# Side-chain changes in a minibinder against a death-on-curing family toxin

The target was a type II toxin-antitoxin system death-on-curing family toxin from Brevibacterium.

Target sequence: MTIVYLGVEDVIRIHDSEERSGVRDRGILESAVEAPKGGFGGQEYYESLIEKAAALMRGLAQGHPFVDGNKRCAWLSAIVFLQLNDVSIVADQKIAAEFVEITVVKNRGSIAEIAGFLNRHQVLS

Starting binder sequence: MSKKEKKKEEELEEALENFVKEFYKSIKSFSGKDRKFLENFMKKHVEKFKKITSIDEKEAYFRRLKLAAAILIKHFKKEEKKRKKKK

Predicted complex (target, then binder):
Amino acid sequence: MTIVYLGVEDVIRIHDSEERSGVRDRGILESAVEAPKGGFGGQEYYESLIEKAAALMRGLAQGHPFVDGNKRCAWLSAIVFLQLNDVSIVADQKIAAEFVEITVVKNRGSIAEIAGFLNRHQVLS
Amino acid sequence: MSKKEKKKEEELEEALENFVKEFYKSIKSFSGKDRKFLENFMKKHVEKFKKITSIDEKEAYFRRLKLAAAILIKHFKKEEKKRKKKK
């Protein structure tokens, strides 16, 4: 099955559903949106859907492409990406917000840490 | 569960049912494989929605599903146009 990736306009739609602020840096936004497809020499850095979602979340949360709402947008964009591809994540909103703020942003969380969190909150079957 | 929470859950489930009806109407124009994929997507996520016990988590899940459905329809419309132009 072909993976459904989010485009820049999809992420803006997701952001606007939560926060009415503008794009601060379009280049950073474009880089974050393309991160899941990142690779070298014909090989992708992120082979799993969960790892791809982690790359998207990290790029949006740490890159700060919007004036405001970057953390909420990062979480929601990752979850929507996974949902489009038949992976469902359900987590308490306060727990998810704290994870993005502390682990992803303040502590510069790794792909492995973000993927681990997403995997632990995956709704199976 | 309080009476207030039970009423909120019923309202949320009614909203989901209405959204699902509108979603199925909107995808009728797609052909065989694409329509079946979209139908299975919605069926699977409705089943997952029903398994969520927290009202707040159900609301969040439904909001996410509405965004995902809109993006997915846009994706399939774009892919359909590409196939028509190649022929």

All structures and outcomes reported here were computed, not measured.

## The target-facing side of helix 3

The first candidate carried R63E in helix 3 of the binder. It was predicted to bind about as well as the starting design, which remained the reference. Arg63 had formed a salt bridge with target Glu18, whereas Glu63 made no consistent contact with the target. That charge pair therefore appeared dispensable.

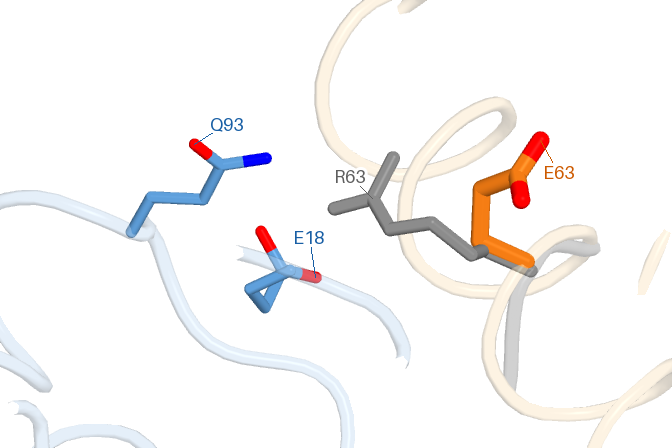
R63E near target Glu18 and Gln93, with the old side chain in gray, the new one in orange and target residues in blue. In every panel, a dashed line is a polar contact in that particular model; only those that persist from model to model count as bonds in the text.

I71N, further along helix 3, made the modelled binder far less adherent to the target. Ile71 had rested against target Leu6, Asp10, Ile14 and Leu84, a mostly nonpolar patch. With Asn71, no reliable binding arrangement emerged, probably because a polar amide is costly to bury among aliphatic side chains.

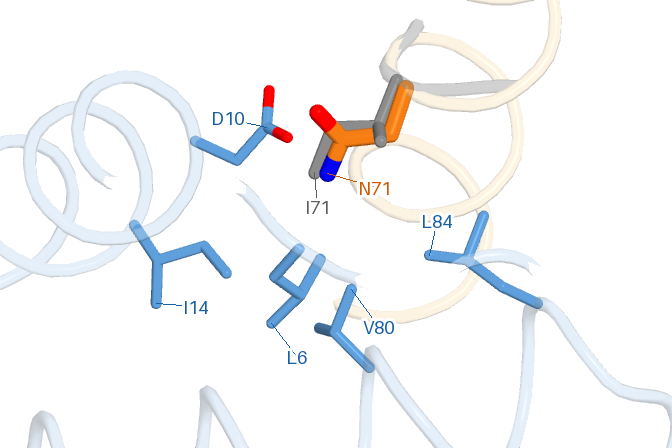
I71N, overlaid on the reference pose, with target Leu6, Asp10, Ile14, Val80 and Leu84.

On the next prediction, L67N would make binding much weaker. Leu67, one helical turn before Ile71, had lain against target Arg13, Ser17, Leu76 and Val80. The Asn67 variant could not be placed with confidence, suggesting that this site also depended on nonpolar packing. Neither asparagine was kept.

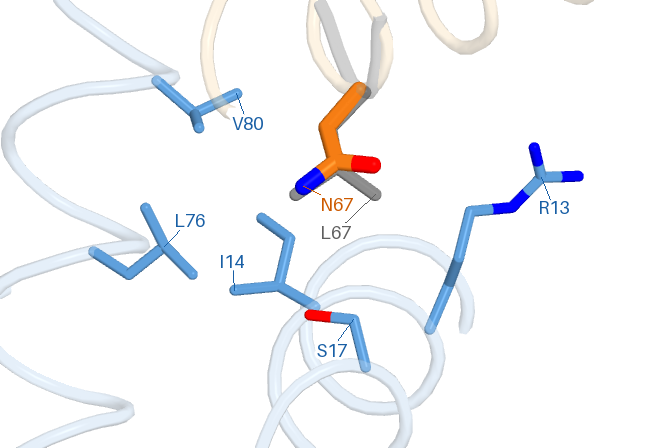
L67N, overlaid on the reference pose, with target Arg13, Ile14, Ser17, Leu76 and Val80.

## Contacts along helices 2 and 3

The H45F variant, altered in helix 2, was predicted to be about as good a binder as the reference and was not adopted. His45 had packed against target Gln83 and hydrogen-bonded to its backbone; Phe45 kept only the packing. Binder Phe41 gained contact with Gln83, while Arg64 lost target Leu76 and Ala68 lost target Gln83 and Leu84. A ring without a hydrogen bond seemed adequate here.

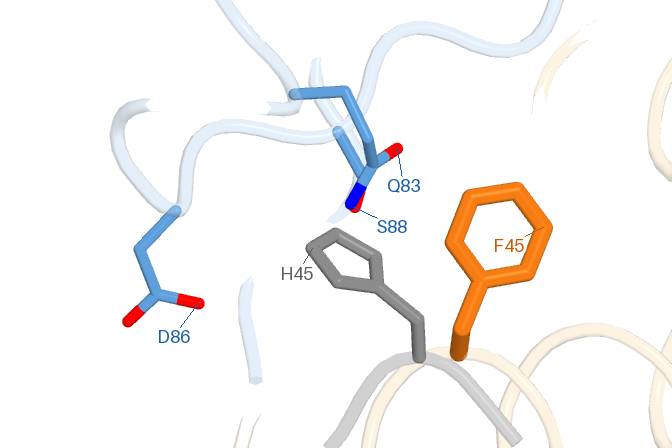
H45F with target Gln83, Asp86 and Ser88.

In the model, I71T reduced the binder's affinity, though less severely than I71N had, and was set aside. The complex was too uncertain to assign contacts to Thr71. Threonine shares isoleucine's branching but is smaller and carries a hydroxyl, so it plausibly covered the patch around target Leu6 and Ile14 less well.

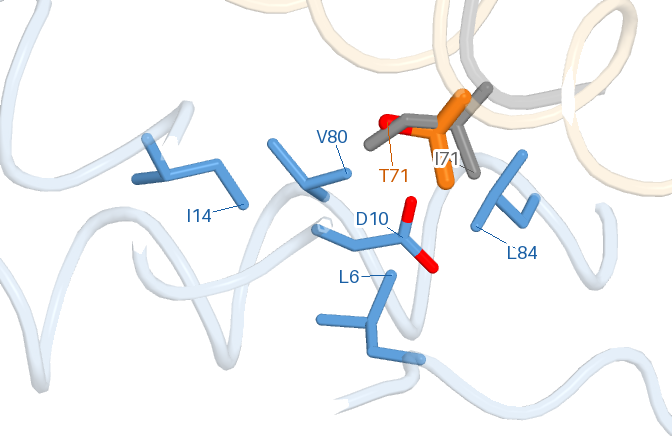
I71T with target Leu6, Asp10, Ile14, Val80 and Leu84.

E57D, in helix 3, left predicted binding essentially unchanged and was not retained. The shorter Asp57 still touched target Val90 and avoided the like-charge approach of Glu57 to target Asp92. However, binder Lys74 lost its salt bridge with target Asp10 and lay near the positively charged Arg13, which may have offset any benefit.

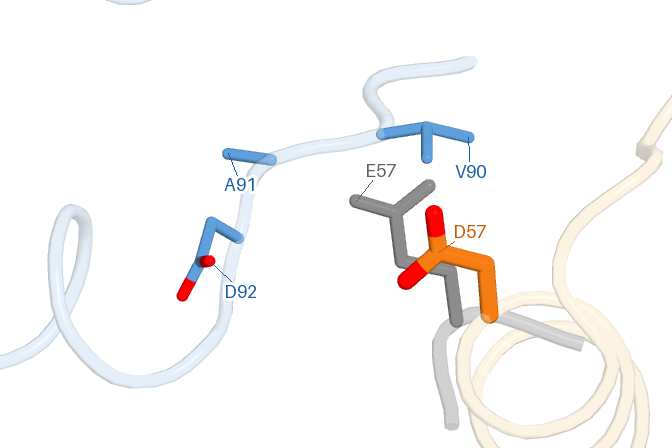
E57D with target Val90, Ala91 and Asp92.

## Around target Gln83 and Val90

The L65V variant was computed to be a poorer binder than the reference and was dropped. Leu65, in helix 3, had only grazed target Gln83, yet Val65 yielded no dependable pose. So marginal a contact hardly explains the loss. Valine's branching near the backbone is unfavorable in helices and may have disturbed the binder itself.

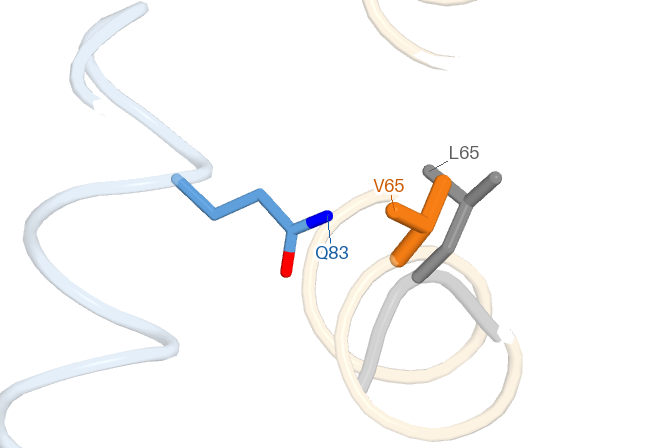
L65V, overlaid on the reference pose, with target Gln83.

H45Q gave the binder a firmer predicted hold on the target and became the reference. Gln45 still packed against target Gln83 and hydrogen-bonded to that residue, where His45 had bonded to its backbone. Binder Lys48 also gained a salt bridge with target Asp86, and Lys51 a hydrogen bond to the backbone of target Leu124. The flexible amide may have let helix 2 settle more favorably against these loops.

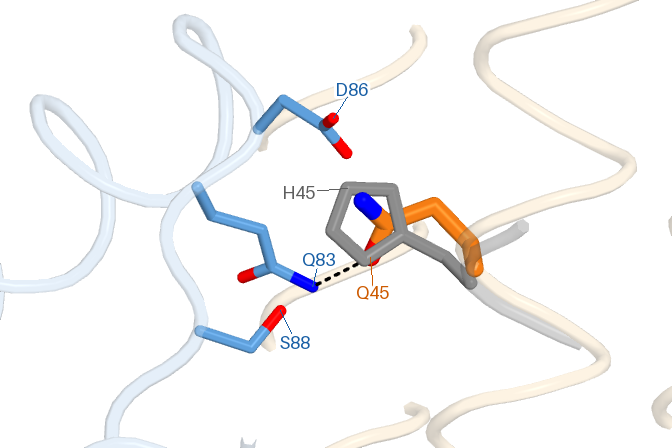
H45Q with target Gln83, Asp86 and Ser88.

According to the prediction, L65F would weaken binding, and it was not kept. Like leucine, Phe65 only brushed target Gln83, but the bond from binder Lys51 to target Leu124 disappeared. The rigid ring may have shifted the packing of the binder's helices.

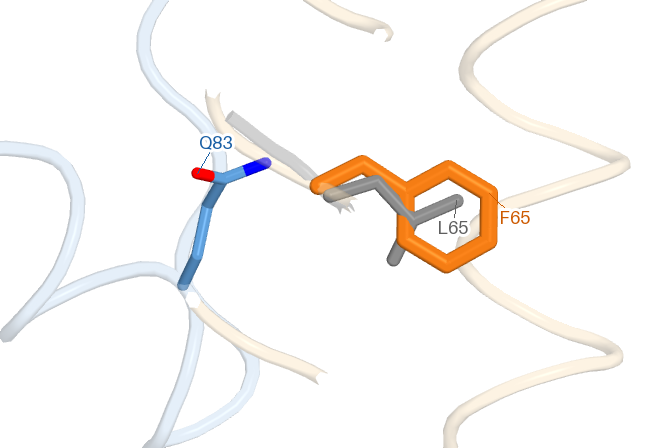
L65F with target Gln83.

The L65M variant was expected to bind about as well as the reference, which stayed in place. Met65 again made little contact with target Gln83, and binder Ala68 lost its contact with that residue. Flexible, nonpolar and well suited to helices, methionine probably replaced leucine more faithfully than valine or phenylalanine had.

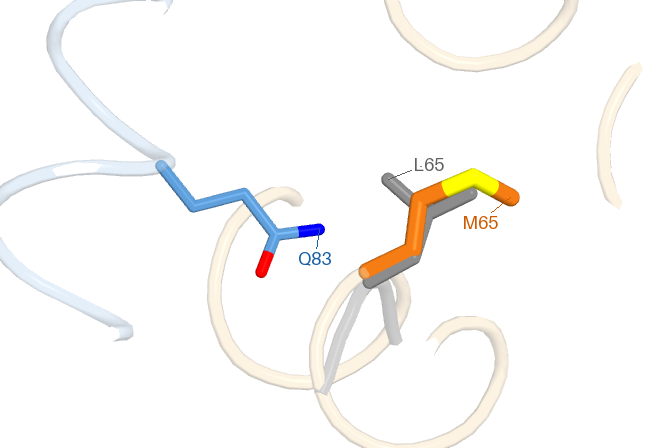
L65M with target Gln83.

The next candidate combined I52W, in the loop between helices 2 and 3, with L65N. The pair lowered modelled affinity and was discarded. Trp52 retained the contact with target Val90, and Asn65 remained marginal at Gln83. However, binder Lys48, Lys51 and Glu57 lost hydrogen bonds to the backbones of target Asp86, Leu124 and Asp92, respectively. Either the added bulk or the new polarity could have been responsible.

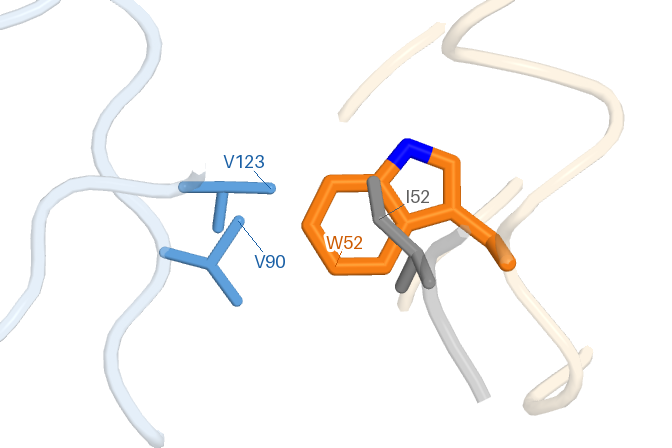
I52W with target Val90 and Val123.

Q45A was predicted to make binding much weaker, so Gln45 stayed. Alanine removed the side chain that had packed against and hydrogen-bonded to target Gln83, and no trustworthy pose was obtained. Since phenylalanine had been tolerated, the main deficit was probably lost reach and packing, more than the missing hydrogen bond.

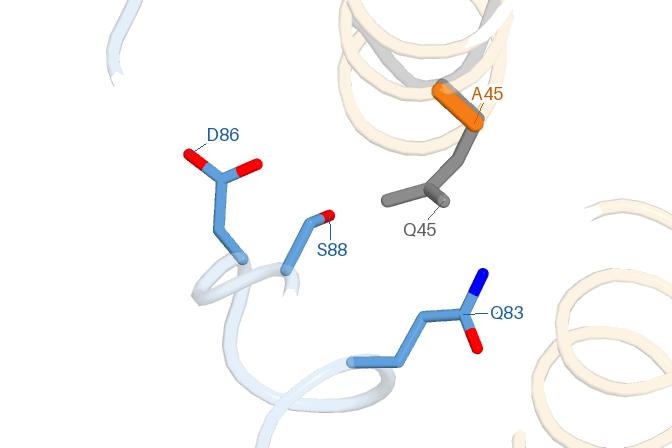
Q45A, overlaid on the reference pose, with target Gln83, Asp86 and Ser88.

## Helix 3 opposite target Leu76, Ile79 and Asp10

The R64W variant was a far worse binder in the prediction and was rejected. Arg64 had stretched across target Leu76 and Ile79 and hydrogen-bonded to the backbone of Ile89, whereas Trp64 lay against Gln83 instead. Binder Lys51 and Glu57 lost their bonds to the target backbone, and Ala68 lost contact with Gln83. The broad indole apparently could not fit where a slender chain had.

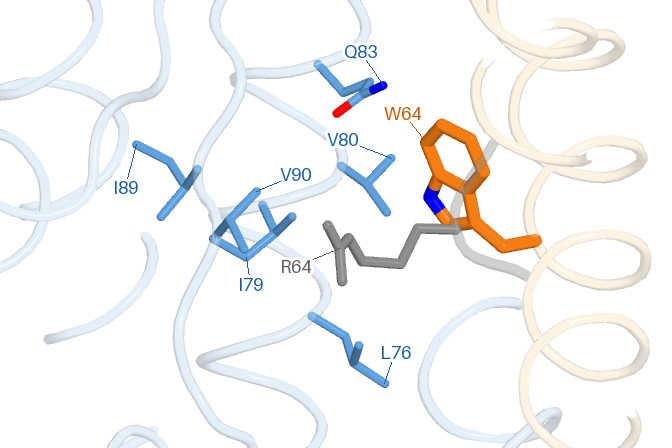
R64W with target Leu76, Ile79, Val80, Gln83, Ile89 and Val90.

R64K together with A70K sharply reduced modelled adhesion and was also rejected. The variant had no well-defined pose, so any explanation is tentative. Lys64 kept the positive charge but lacked arginine's guanidinium group. Ala70 had scarcely reached target Arg13, and a lysine there could have been repelled by it. The two effects could not be separated.

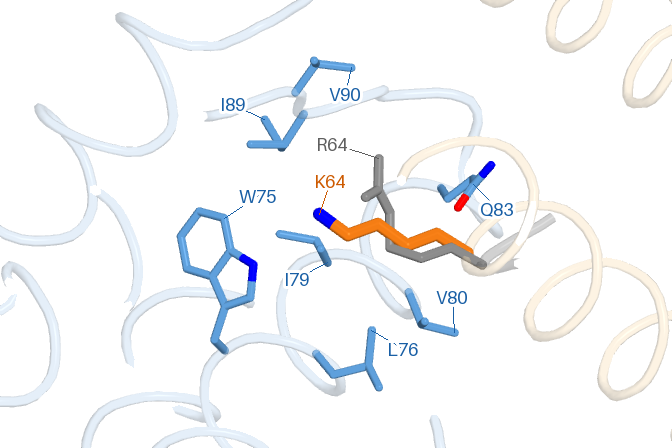
R64K, overlaid on the reference pose, with target Trp75, Leu76, Ile79, Val80, Gln83, Ile89 and Val90.

R64E paired with H75K would, on this prediction, make binding much stronger, and both mutations entered the reference. Glu64 kept contact with target Ile79 but not with Leu76 or the Ile89 backbone. Lys75 preserved the packing of His75 against target Val4, adding a hydrogen bond to the Tyr5 backbone and a salt bridge with Asp10.

Binder Lys74 gave up its own bridge to Asp10, while Leu67 lost target Ser17 and Ile71 lost target Leu84. The long, positive side chain at position 75 offered a plausible source of the gain, but neither mutation was tested alone. The result did show that arginine was not essential at position 64.

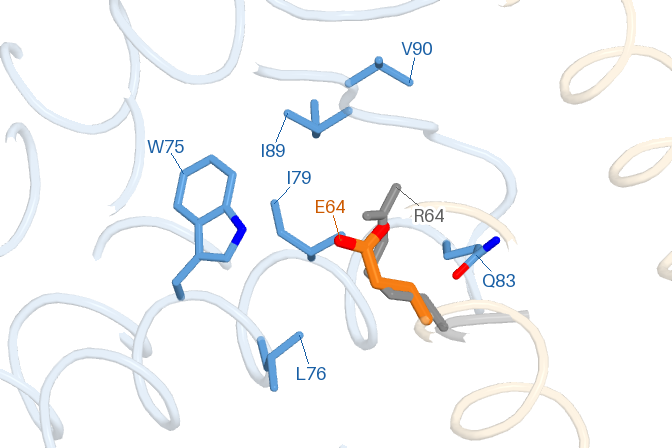
R64E with target Trp75, Leu76, Ile79, Gln83, Ile89 and Val90.

## The surface at target Gln83 and Leu84

The F41W variant, altered in helix 2, was predicted to be a better binder and became the reference. Phe41 had touched target Leu84. Trp41 covered both Gln83 and Leu84 and hydrogen-bonded to the Gln83 backbone, which the indole NH can do and a phenyl ring cannot. Binder Gln45 gained a hydrogen bond to target Asp86, Tyr61 switched its bond from target Ser88 to Gln83, and Lys48 lost its salt bridge with Asp86. A larger ring with a donor seemed to suit this partly polar surface.

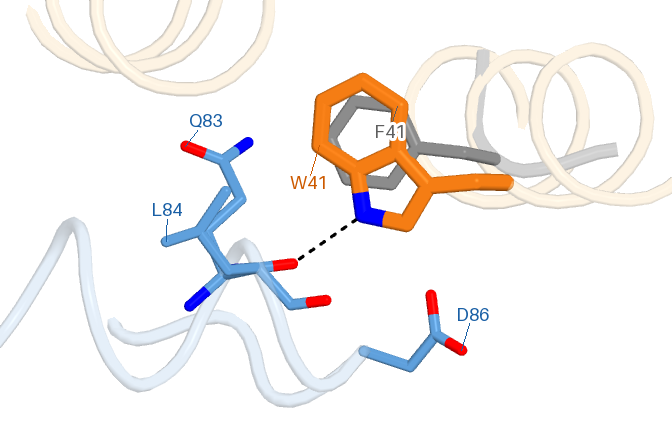
F41W with target Gln83, Leu84 and Asp86.

A68S with A70E, both in helix 3, left the modelled binder about as adherent as before, and neither was carried forward. Ser68 added a hydrogen bond to target Gln83 but lacked the contact Ala68 had made with Leu84. Glu70 turned a glancing contact with target Arg13 into a salt bridge. Meanwhile, binder Glu64 lost a contact with target Leu76 that was present in this reference, and Ile71 lost target Leu6. The polar gains may have been cancelled by reduced nonpolar packing.

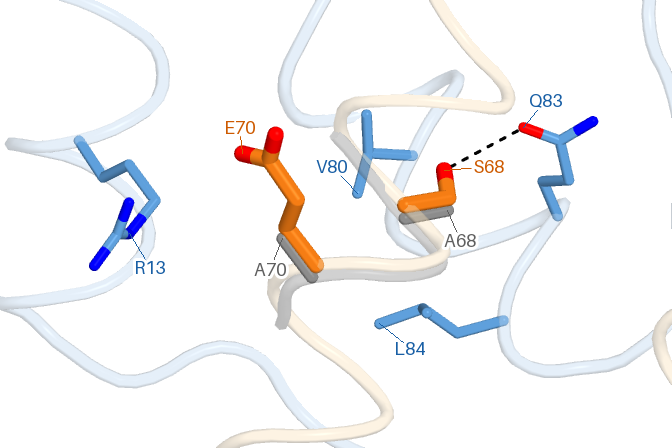
A68S and A70E with target Arg13, Val80, Gln83 and Leu84.

## The resulting interface

The best design carried F41W, H45Q, R64E and H75K. It was predicted to bind far better than the starting design, and its interface was modelled with confidence.

Final binder sequence: MSKKEKKKEEELEEALENFVKEFYKSIKSFSGKDRKFLENWMKKQVEKFKKITSIDEKEAYFRELKLAAAILIKKFKKEEKKRKKKK

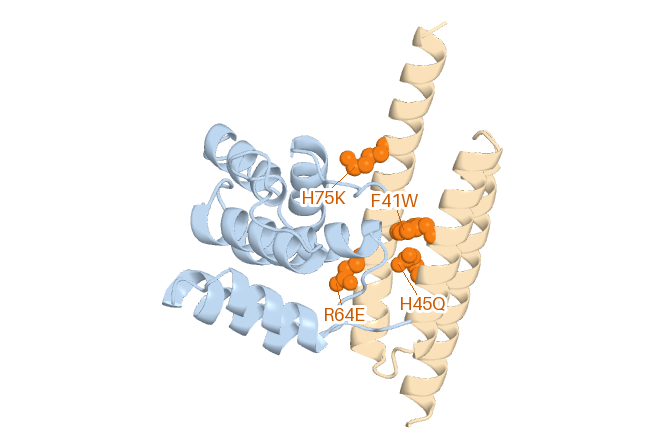
The final complex, with the target in pale blue, the binder in pale orange and side chains differing from the start as orange spheres.

The predictions favored a nonpolar core on binder helix 3, with Leu67 against target Val80 and Ile71 against Leu6 and Ile14. Polar replacements at either position were unfavorable. Position 65 did best with leucine or methionine and poorly with valine or phenylalanine, despite its limited contact with the target.

Around target Gln83, Leu84 and Asp86, the models favored helix 2 side chains that could both pack and hydrogen-bond: tryptophan at position 41 and glutamine at position 45, where alanine should be avoided. Glutamate at position 64, beside target Leu76 and Ile79, was favored jointly with lysine at position 75, which reached Val4, Tyr5 and Asp10. Tryptophan at position 64 was disfavored, as were the pairs R64K with A70K and I52W with L65N.

Losing the salt bridge at position 63, or adding one at position 70 alongside Ser68, made little predicted difference. Overall, the predictions favored keeping the hydrophobic core intact and flanking it with side chains that combine packing with polar contacts.